The target was a Trichococcus protein of the glyoxalase/bleomycin resistance protein/dihydroxybiphenyl dioxygenase family, possibly a single domain of it. Its site combined helical, strand and loop residues, with aromatic side chains lying among charged and polar ones.

Target sequence: MTTANIMLYVDKVEENADFWKKYLDFKETERFDFGDSISIVLAVSPTCNLQLFNIDFIKKNSPEVAAHKPSLLFDVANFDELHEHFTKDDHPVGDIMMVGDARTFNFPDVDGNYYAVREAKE

The binder was a nanobody, and the first working design was: QVQLQESGGGLVQAGGSLRLSCTTSGFTKFILFISWFRQAPGEEREFVGRISVGDGDTRYADSVKGRFTISRDNAKNTFYLQMNSLKTEDTAVYYCAAQTLYRRDYYWGQGTQVTVSS

Folding the sequences together gives this model.
């Protein structure tokens, strides 16, 4: 079975991991300790992970990839509940809008990087 | 996806020197560190030192600090372990290993034997 791992390079690894756990309910599955820095793996689904690294650690040790910034869109079943959760916490969140036949909104992570959510169809 | 090959091992008298080489090939762009480990018979594999592929910063185990030096030939994707003031307790199979961005486990070379005689 093929598993995808998406690398995110962020300023604050633990705060960003807590963000994803809190709002998208991703599960922490692994931590790497490089001495200077940690990396945290979050399960998005059975076959997809986010792996968070400190951006300065990456610039130092693997500069060729440091400019990587993936565009991510998450299909979620709890679409309205998620939007409300961001709103209740006074976390920045975009207005719900239609893109084609699907409801969508955008939100930033702790570092201000933006991602999209789309309502999953049954 | 990363292949590593050690060379340069052999027999040397205590107080002598040897230089080991590690040549990397394959998909090398995601390597964070090249590390050296050693394993004596009946012992667990022991960390010796590492070099950052990005900025060349090095770190060493206390047992070899001041005697061993890791360096890189940028043109050849080759890494070196210079071993000076060798002791009989340095006798081991020496492995180079790659630590990548995307994998917890190391990629390992085959190992090269270093034997330090008194």
């Amino acid at each position: 079975m093929t598993t995808a791992n998406i690398m995110l390079y962020v300023d604050k690894v633990e705060e960003n991991a807590d963000f994803w756990k809190k709002y998208l309910d991703f599960k922490e599955t692994e931590r790497f300790d490089f001495g200077d820095s940690i990396s945290i793996v979050l399960a998005v689904s059975p076959t997809c992970n986010l792996q968070l690294f400190n951006i300065d650690f990456i610039k130092k040790n693997s500069p060729e990839v440091a400019a990587h910034k993936p565009s991510l869109l998450f299909d979620v079943a709890n679409f309205d509940e998620l939007h409300e959760h961001f709103t209740k916490d006074d976390h920045p969140v975009g207005d719900i809008m239609m893109v084609g036949d699907a409801r969508t909104f955008n939100f930033p992570d702790v570092d201000g990087n933006y991602y999209a959510v789309r309502e999953a169809k049954e | 996806q990363v292949q590593l090959q050690e060379s340069g091992g052999g027999l040397v008298q205590a107080g002598g020197s040897l230089r080991l080489s590690c040549t990397t090939s394959g998909f090398t762009k995601f390597i964070l560190f090249i590390s050296w480990f050693r394993q004596a018979p009946g012992e667990e594999r022991e960390f010796v030192g590492r070099i950052s592929v990005g900025d060349g910063d090095t770190r060493y185990a206390d047992s070899v600090k001041g005697r061993f030096t890791i360096s890189r030939d940028n043109a050849k994707n080759t890494f070196y372990l210079q071993m000076n003031s060798l002791k009989t307790e340095d006798t081991a199979v020496y492995y180079c290993a790659a630590q990548t961005l995307y994998r917890r486990d190391y990629y390992w070379g085959q190992g090269t034997q270093v034997t330090v005689s008194s």

Numbering is sequential along each chain and follows no antibody scheme. Of the nanobody's three binding loops, CDR1 lay against the target's helical F57, N61 and V65, CDR2 made polar contacts with F34, D36, K60 and N61, and CDR3 reached the strand residues M7, E30, F32 and F53. All structures and binding outcomes here were predicted by a computer model, and none was measured.

## Trial 1: Position 33

Replacing the binder's F with L at position 33 was predicted to impair binding. In CDR1, F33 had rested against target F57 and N61. Leucine is hydrophobic but lacks the broad ring, which probably mattered, although the model could not place this variant reliably.

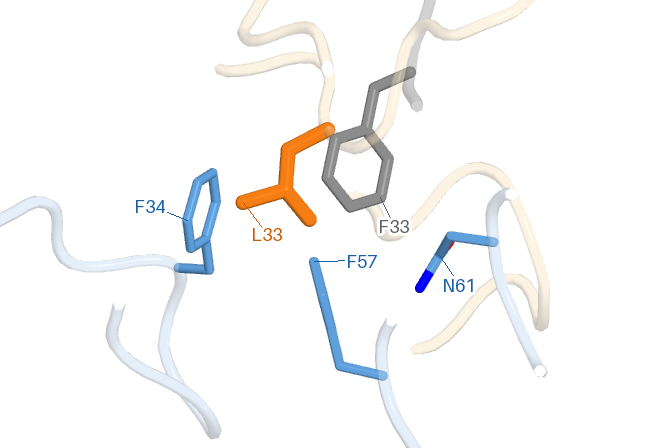
F to L at position 33 near target F34, F57 and N61, with the old side chain gray, the new one orange and target residues blue. In every panel, a dashed line is a polar contact in that particular model; a bond that most other predictions lack is treated as absent in the text.

## Trial 2: Position 57

With D to Q at position 57, predicted binding was far weaker. The binder's D57 had formed a salt bridge with target K60, which neutral glutamine cannot reproduce. No dependable pose emerged.

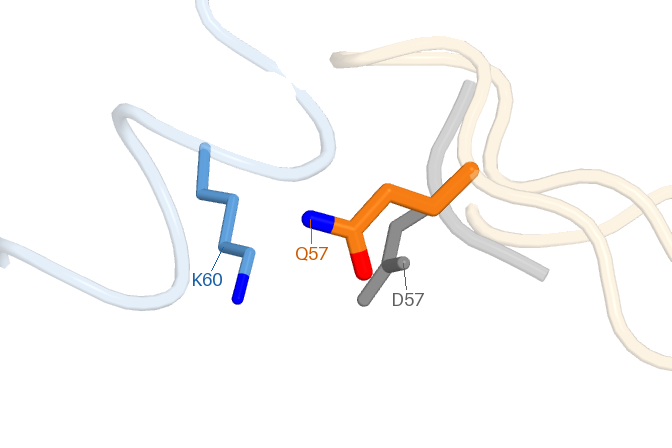
D to Q at position 57, beside target K60.

## Trial 3: Positions 33 and 57

Combining F to P at position 33 with D to Q at position 57 made the nanobody far less likely to bind, by the model. Both the aromatic ring and the acidic partner of target K60 were removed, and the placement was uncertain. This pair could not reveal proline's own effect.

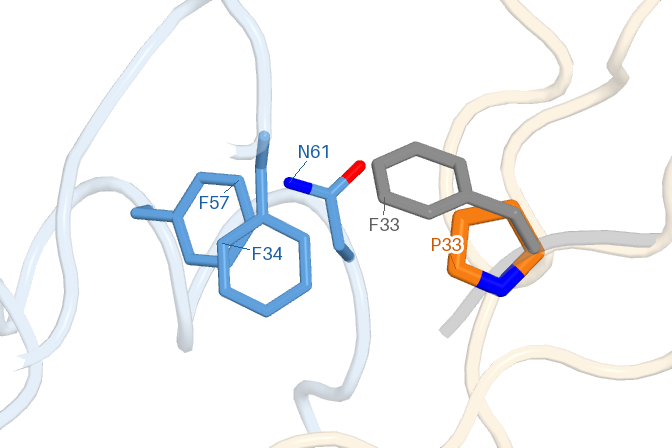
F to P at position 33, laid onto the earlier design's pose near target F34, F57 and N61.

## Trial 4: Position 33

Alone, F to P at position 33 was predicted to impair binding greatly, with no reliable pose. Proline probably covered target F57 and N61 poorly, and its constrained backbone may explain why it fared worse than leucine.

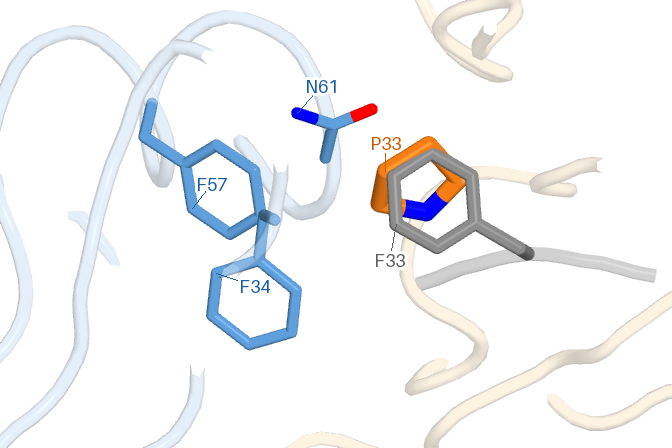
F to P at position 33, with target F34, F57 and N61.

## Trial 5: Position 55

The replacement D to E at position 55 weakened predicted binding. The binder's D55 had held target K60 through packing, a salt bridge and a hydrogen bond between backbones. Glutamate kept the charge, so its extra length may have upset this fit, though the new geometry was unresolved.

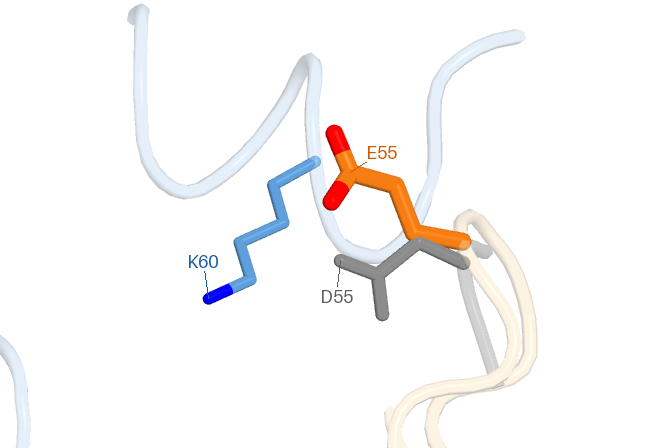
D to E at position 55, beside target K60.

## Trial 6: Position 50

Changing R to L at position 50 made binding less likely, by the model. In CDR2, R50 had hydrogen-bonded to the backbone of target F34. A leucine side chain cannot donate that bond, a plausible cause, although the variant's pose was uncertain.

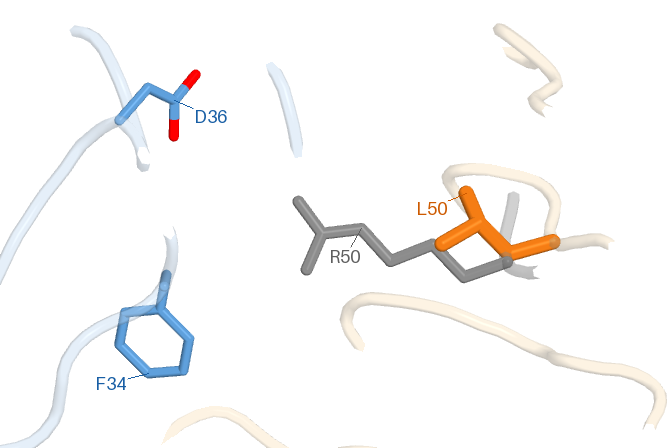
R to L at position 50, near target F34 and D36.

## Trial 7: Positions 31 and 57

Together, I to L at position 31 and D to A at position 57 were predicted to impair binding. The binder's I31 had only grazed target N61 and S62, whereas D57 had paired with K60. Charge loss would agree with trial 2, but neither replacement was isolated and no trustworthy pose resulted.

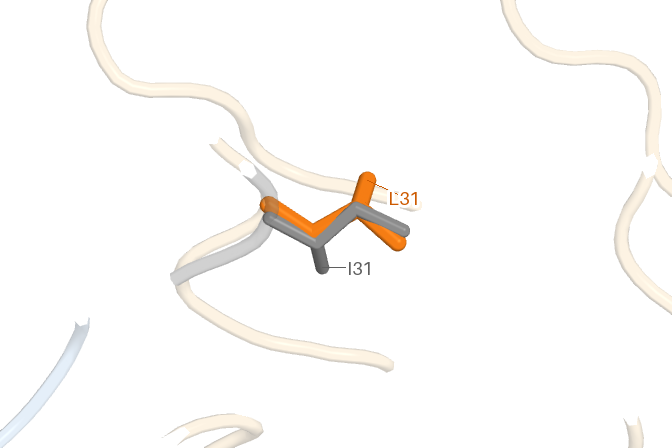
I to L at position 31, with no target residue near enough to draw.

## Trial 8: Position 99

Predicted binding was much weaker after Q to K at position 99. In CDR3, Q99 had leaned on target F34. Lysine may have brought a poorly accommodated charge to this contact, but the model found no convincing arrangement. The starting sequence remained the working design.

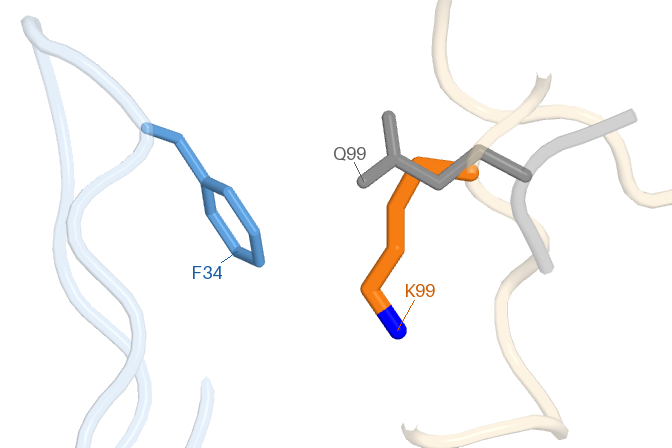
Q to K at position 99, beside target F34.

## Trial 9: Position 30

The replacement F to G at position 30 was predicted to improve binding and entered the working design. The binder's F30 had packed against target V65. G30 instead made a backbone hydrogen bond to target E64, while binder Y102 gained contact with target M7. Less bulk and more flexibility may have let CDR1 settle against the helix.

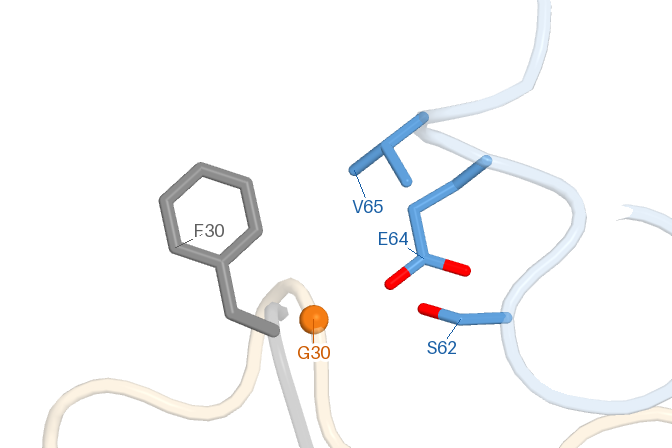
F to G at position 30, near target S62, E64 and V65.

## Trial 10: Positions 52 and 104

With S to R at position 52 and R to E at position 104, the nanobody was far less likely to bind, by the model. Its S52 had hydrogen-bonded to target N61, and R104 had paired with target E30 while touching F32. Crowding at N61 or repulsion from E30 could have contributed, though the pose was too uncertain to tell.

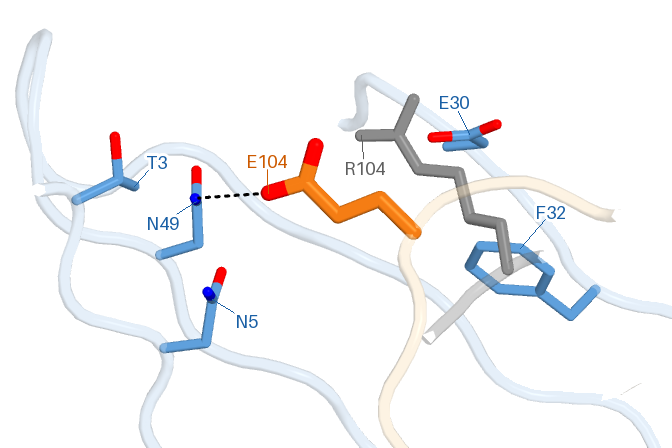
R to E at position 104, with target residues including E30 and F32.

## Trial 11: Position 52

Changing S to Y at position 52 left predicted binding far weaker, with no settled pose. Serine had offered target N61 a hydroxyl close to the binder's backbone. Tyrosine carries its hydroxyl beyond a large ring, which probably did not fit.

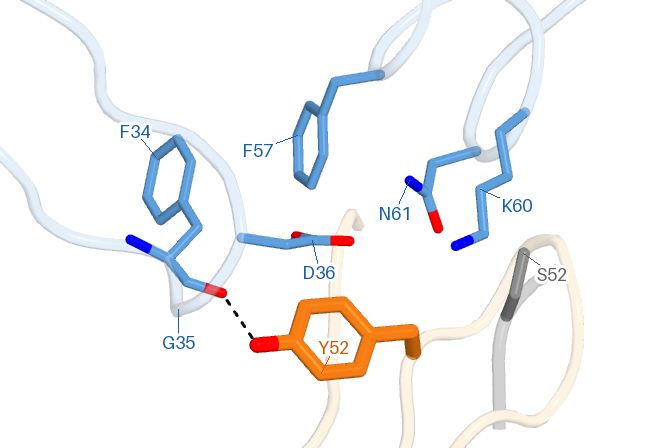
S to Y at position 52, with target residues including F34, F57, K60 and N61.

## Trial 12: Position 101

The replacement L to Y at position 101 was predicted to impair binding severely. The binder's L101 had nestled against target M7 and F53. This hydrophobic patch may not have accepted a larger, more polar side chain, although the variant could not be positioned with confidence.

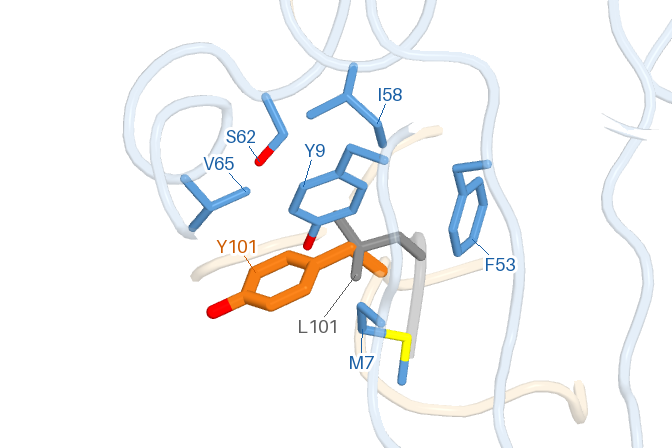
L to Y at position 101, with target residues including M7, F53 and V65.

## Trial 13: Position 104

After R to K at position 104, predicted binding was stronger, and lysine joined G30 in the working design. Arginine had formed a salt bridge with target E30 and contacted F32. Lysine lay against both but showed no salt bridge in this model, so the contacts did not explain the gain.

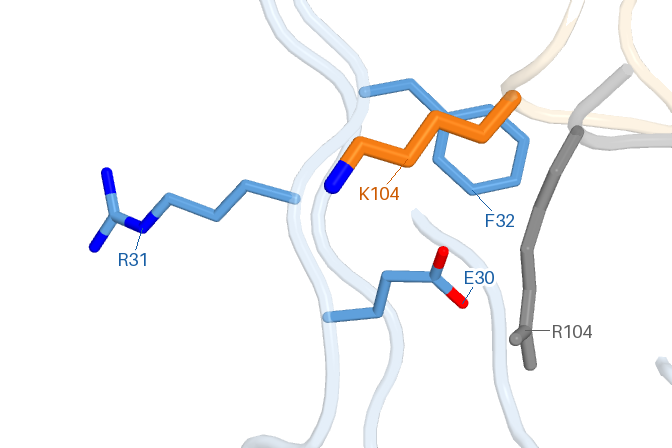
R to K at position 104, near target E30, R31 and F32.

## Trial 14: Positions 53 and 103

Pairing V to L at position 53 with R to F at position 103 weakened predicted binding. Binder position 53 brushed target N61 before and after, while position 103 lost its faint contact with target F32. Binder K104 even gained a salt bridge with target E30, leaving the decline unexplained.

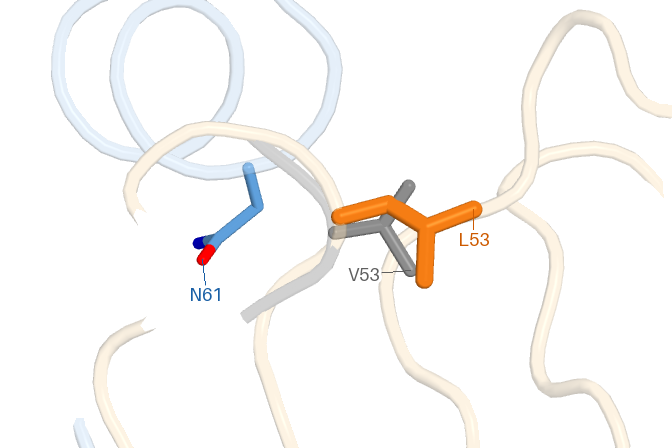
V to L at position 53, beside target N61.

## Trial 15: Positions 100 and 101

With T to S at position 100 and L to I at position 101, the nanobody was more likely to bind, by the model, and both replacements were kept. Position 100 still only skimmed target F34. I101 retained leucine's contacts with target F53 and V65 but lost M7. Its different branching may have fitted better, though neither replacement could be credited alone.

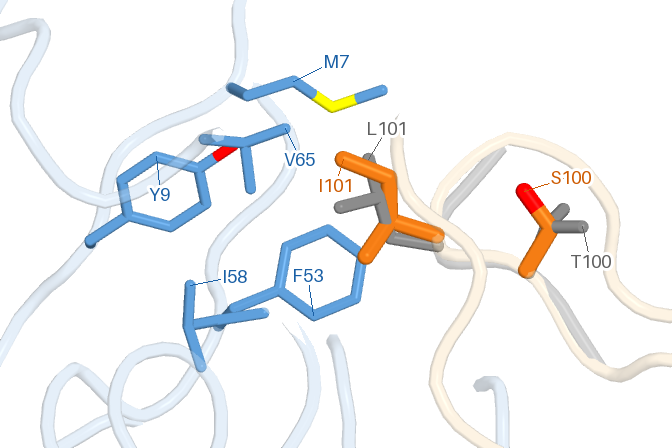
L to I at position 101 and T to S at position 100, with target residues including M7, F53 and V65.

## Trial 16: Positions 52 and 101

Combining S to N at position 52 with I to L at position 101 made predicted binding far weaker. N52 kept the hydrogen bond to target N61, but the pose shifted. L101 now met target F53, F57 and I58, binder F33 reached target F34, and binder F47 touched F34 and G35. Meanwhile, binder K29, G30 and I31 lost their respective contacts with target V65, E64 and S62. That loss may have outweighed the new packing, whichever replacement caused it.

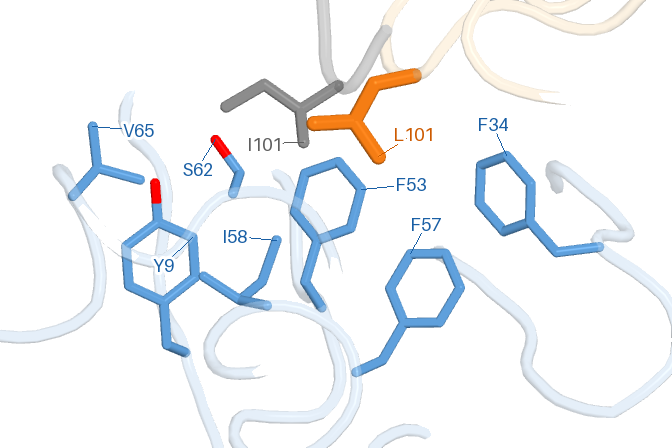
I to L at position 101, with target residues including F53, F57, I58 and V65.

## What the target favored

The best design came from trial 15 and carried F to G at position 30, T to S at position 100, L to I at position 101 and R to K at position 104. Its predicted binding was far stronger than the starting design's, and its interface was modelled with confidence.

Final sequence: QVQLQESGGGLVQAGGSLRLSCTTSGFTKGILFISWFRQAPGEEREFVGRISVGDGDTRYADSVKGRFTISRDNAKNTFYLQMNSLKTEDTAVYYCAAQSIYRKDYYWGQGTQVTVSS

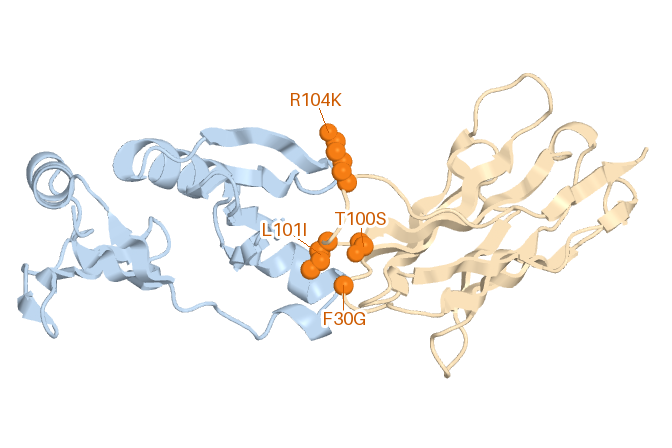
The final complex, with the target pale blue, the binder pale orange and side chains that differ from the start as orange spheres.

In CDR1, the predictions favored glycine at 30, backbone hydrogen bonds to target S62 and E64, and hydrophobic L32 and aromatic F33 against target F57 and N61. In CDR2, they favored a small serine at 52 for target N61 and aspartates at 55 and 57 for target K60, while arginines at 50 and 59 paired with target D36. In CDR3, they favored an aliphatic side chain at 101 against target F53 and V65 and lysine at 104 beside target E30 and F32, with Y102 covering target M7.

They disfavored removing the ring at 33, lengthening the acid at 55, neutralizing 50 or 57, introducing lysine at 99, and placing bulky tyrosine at 52 or 101.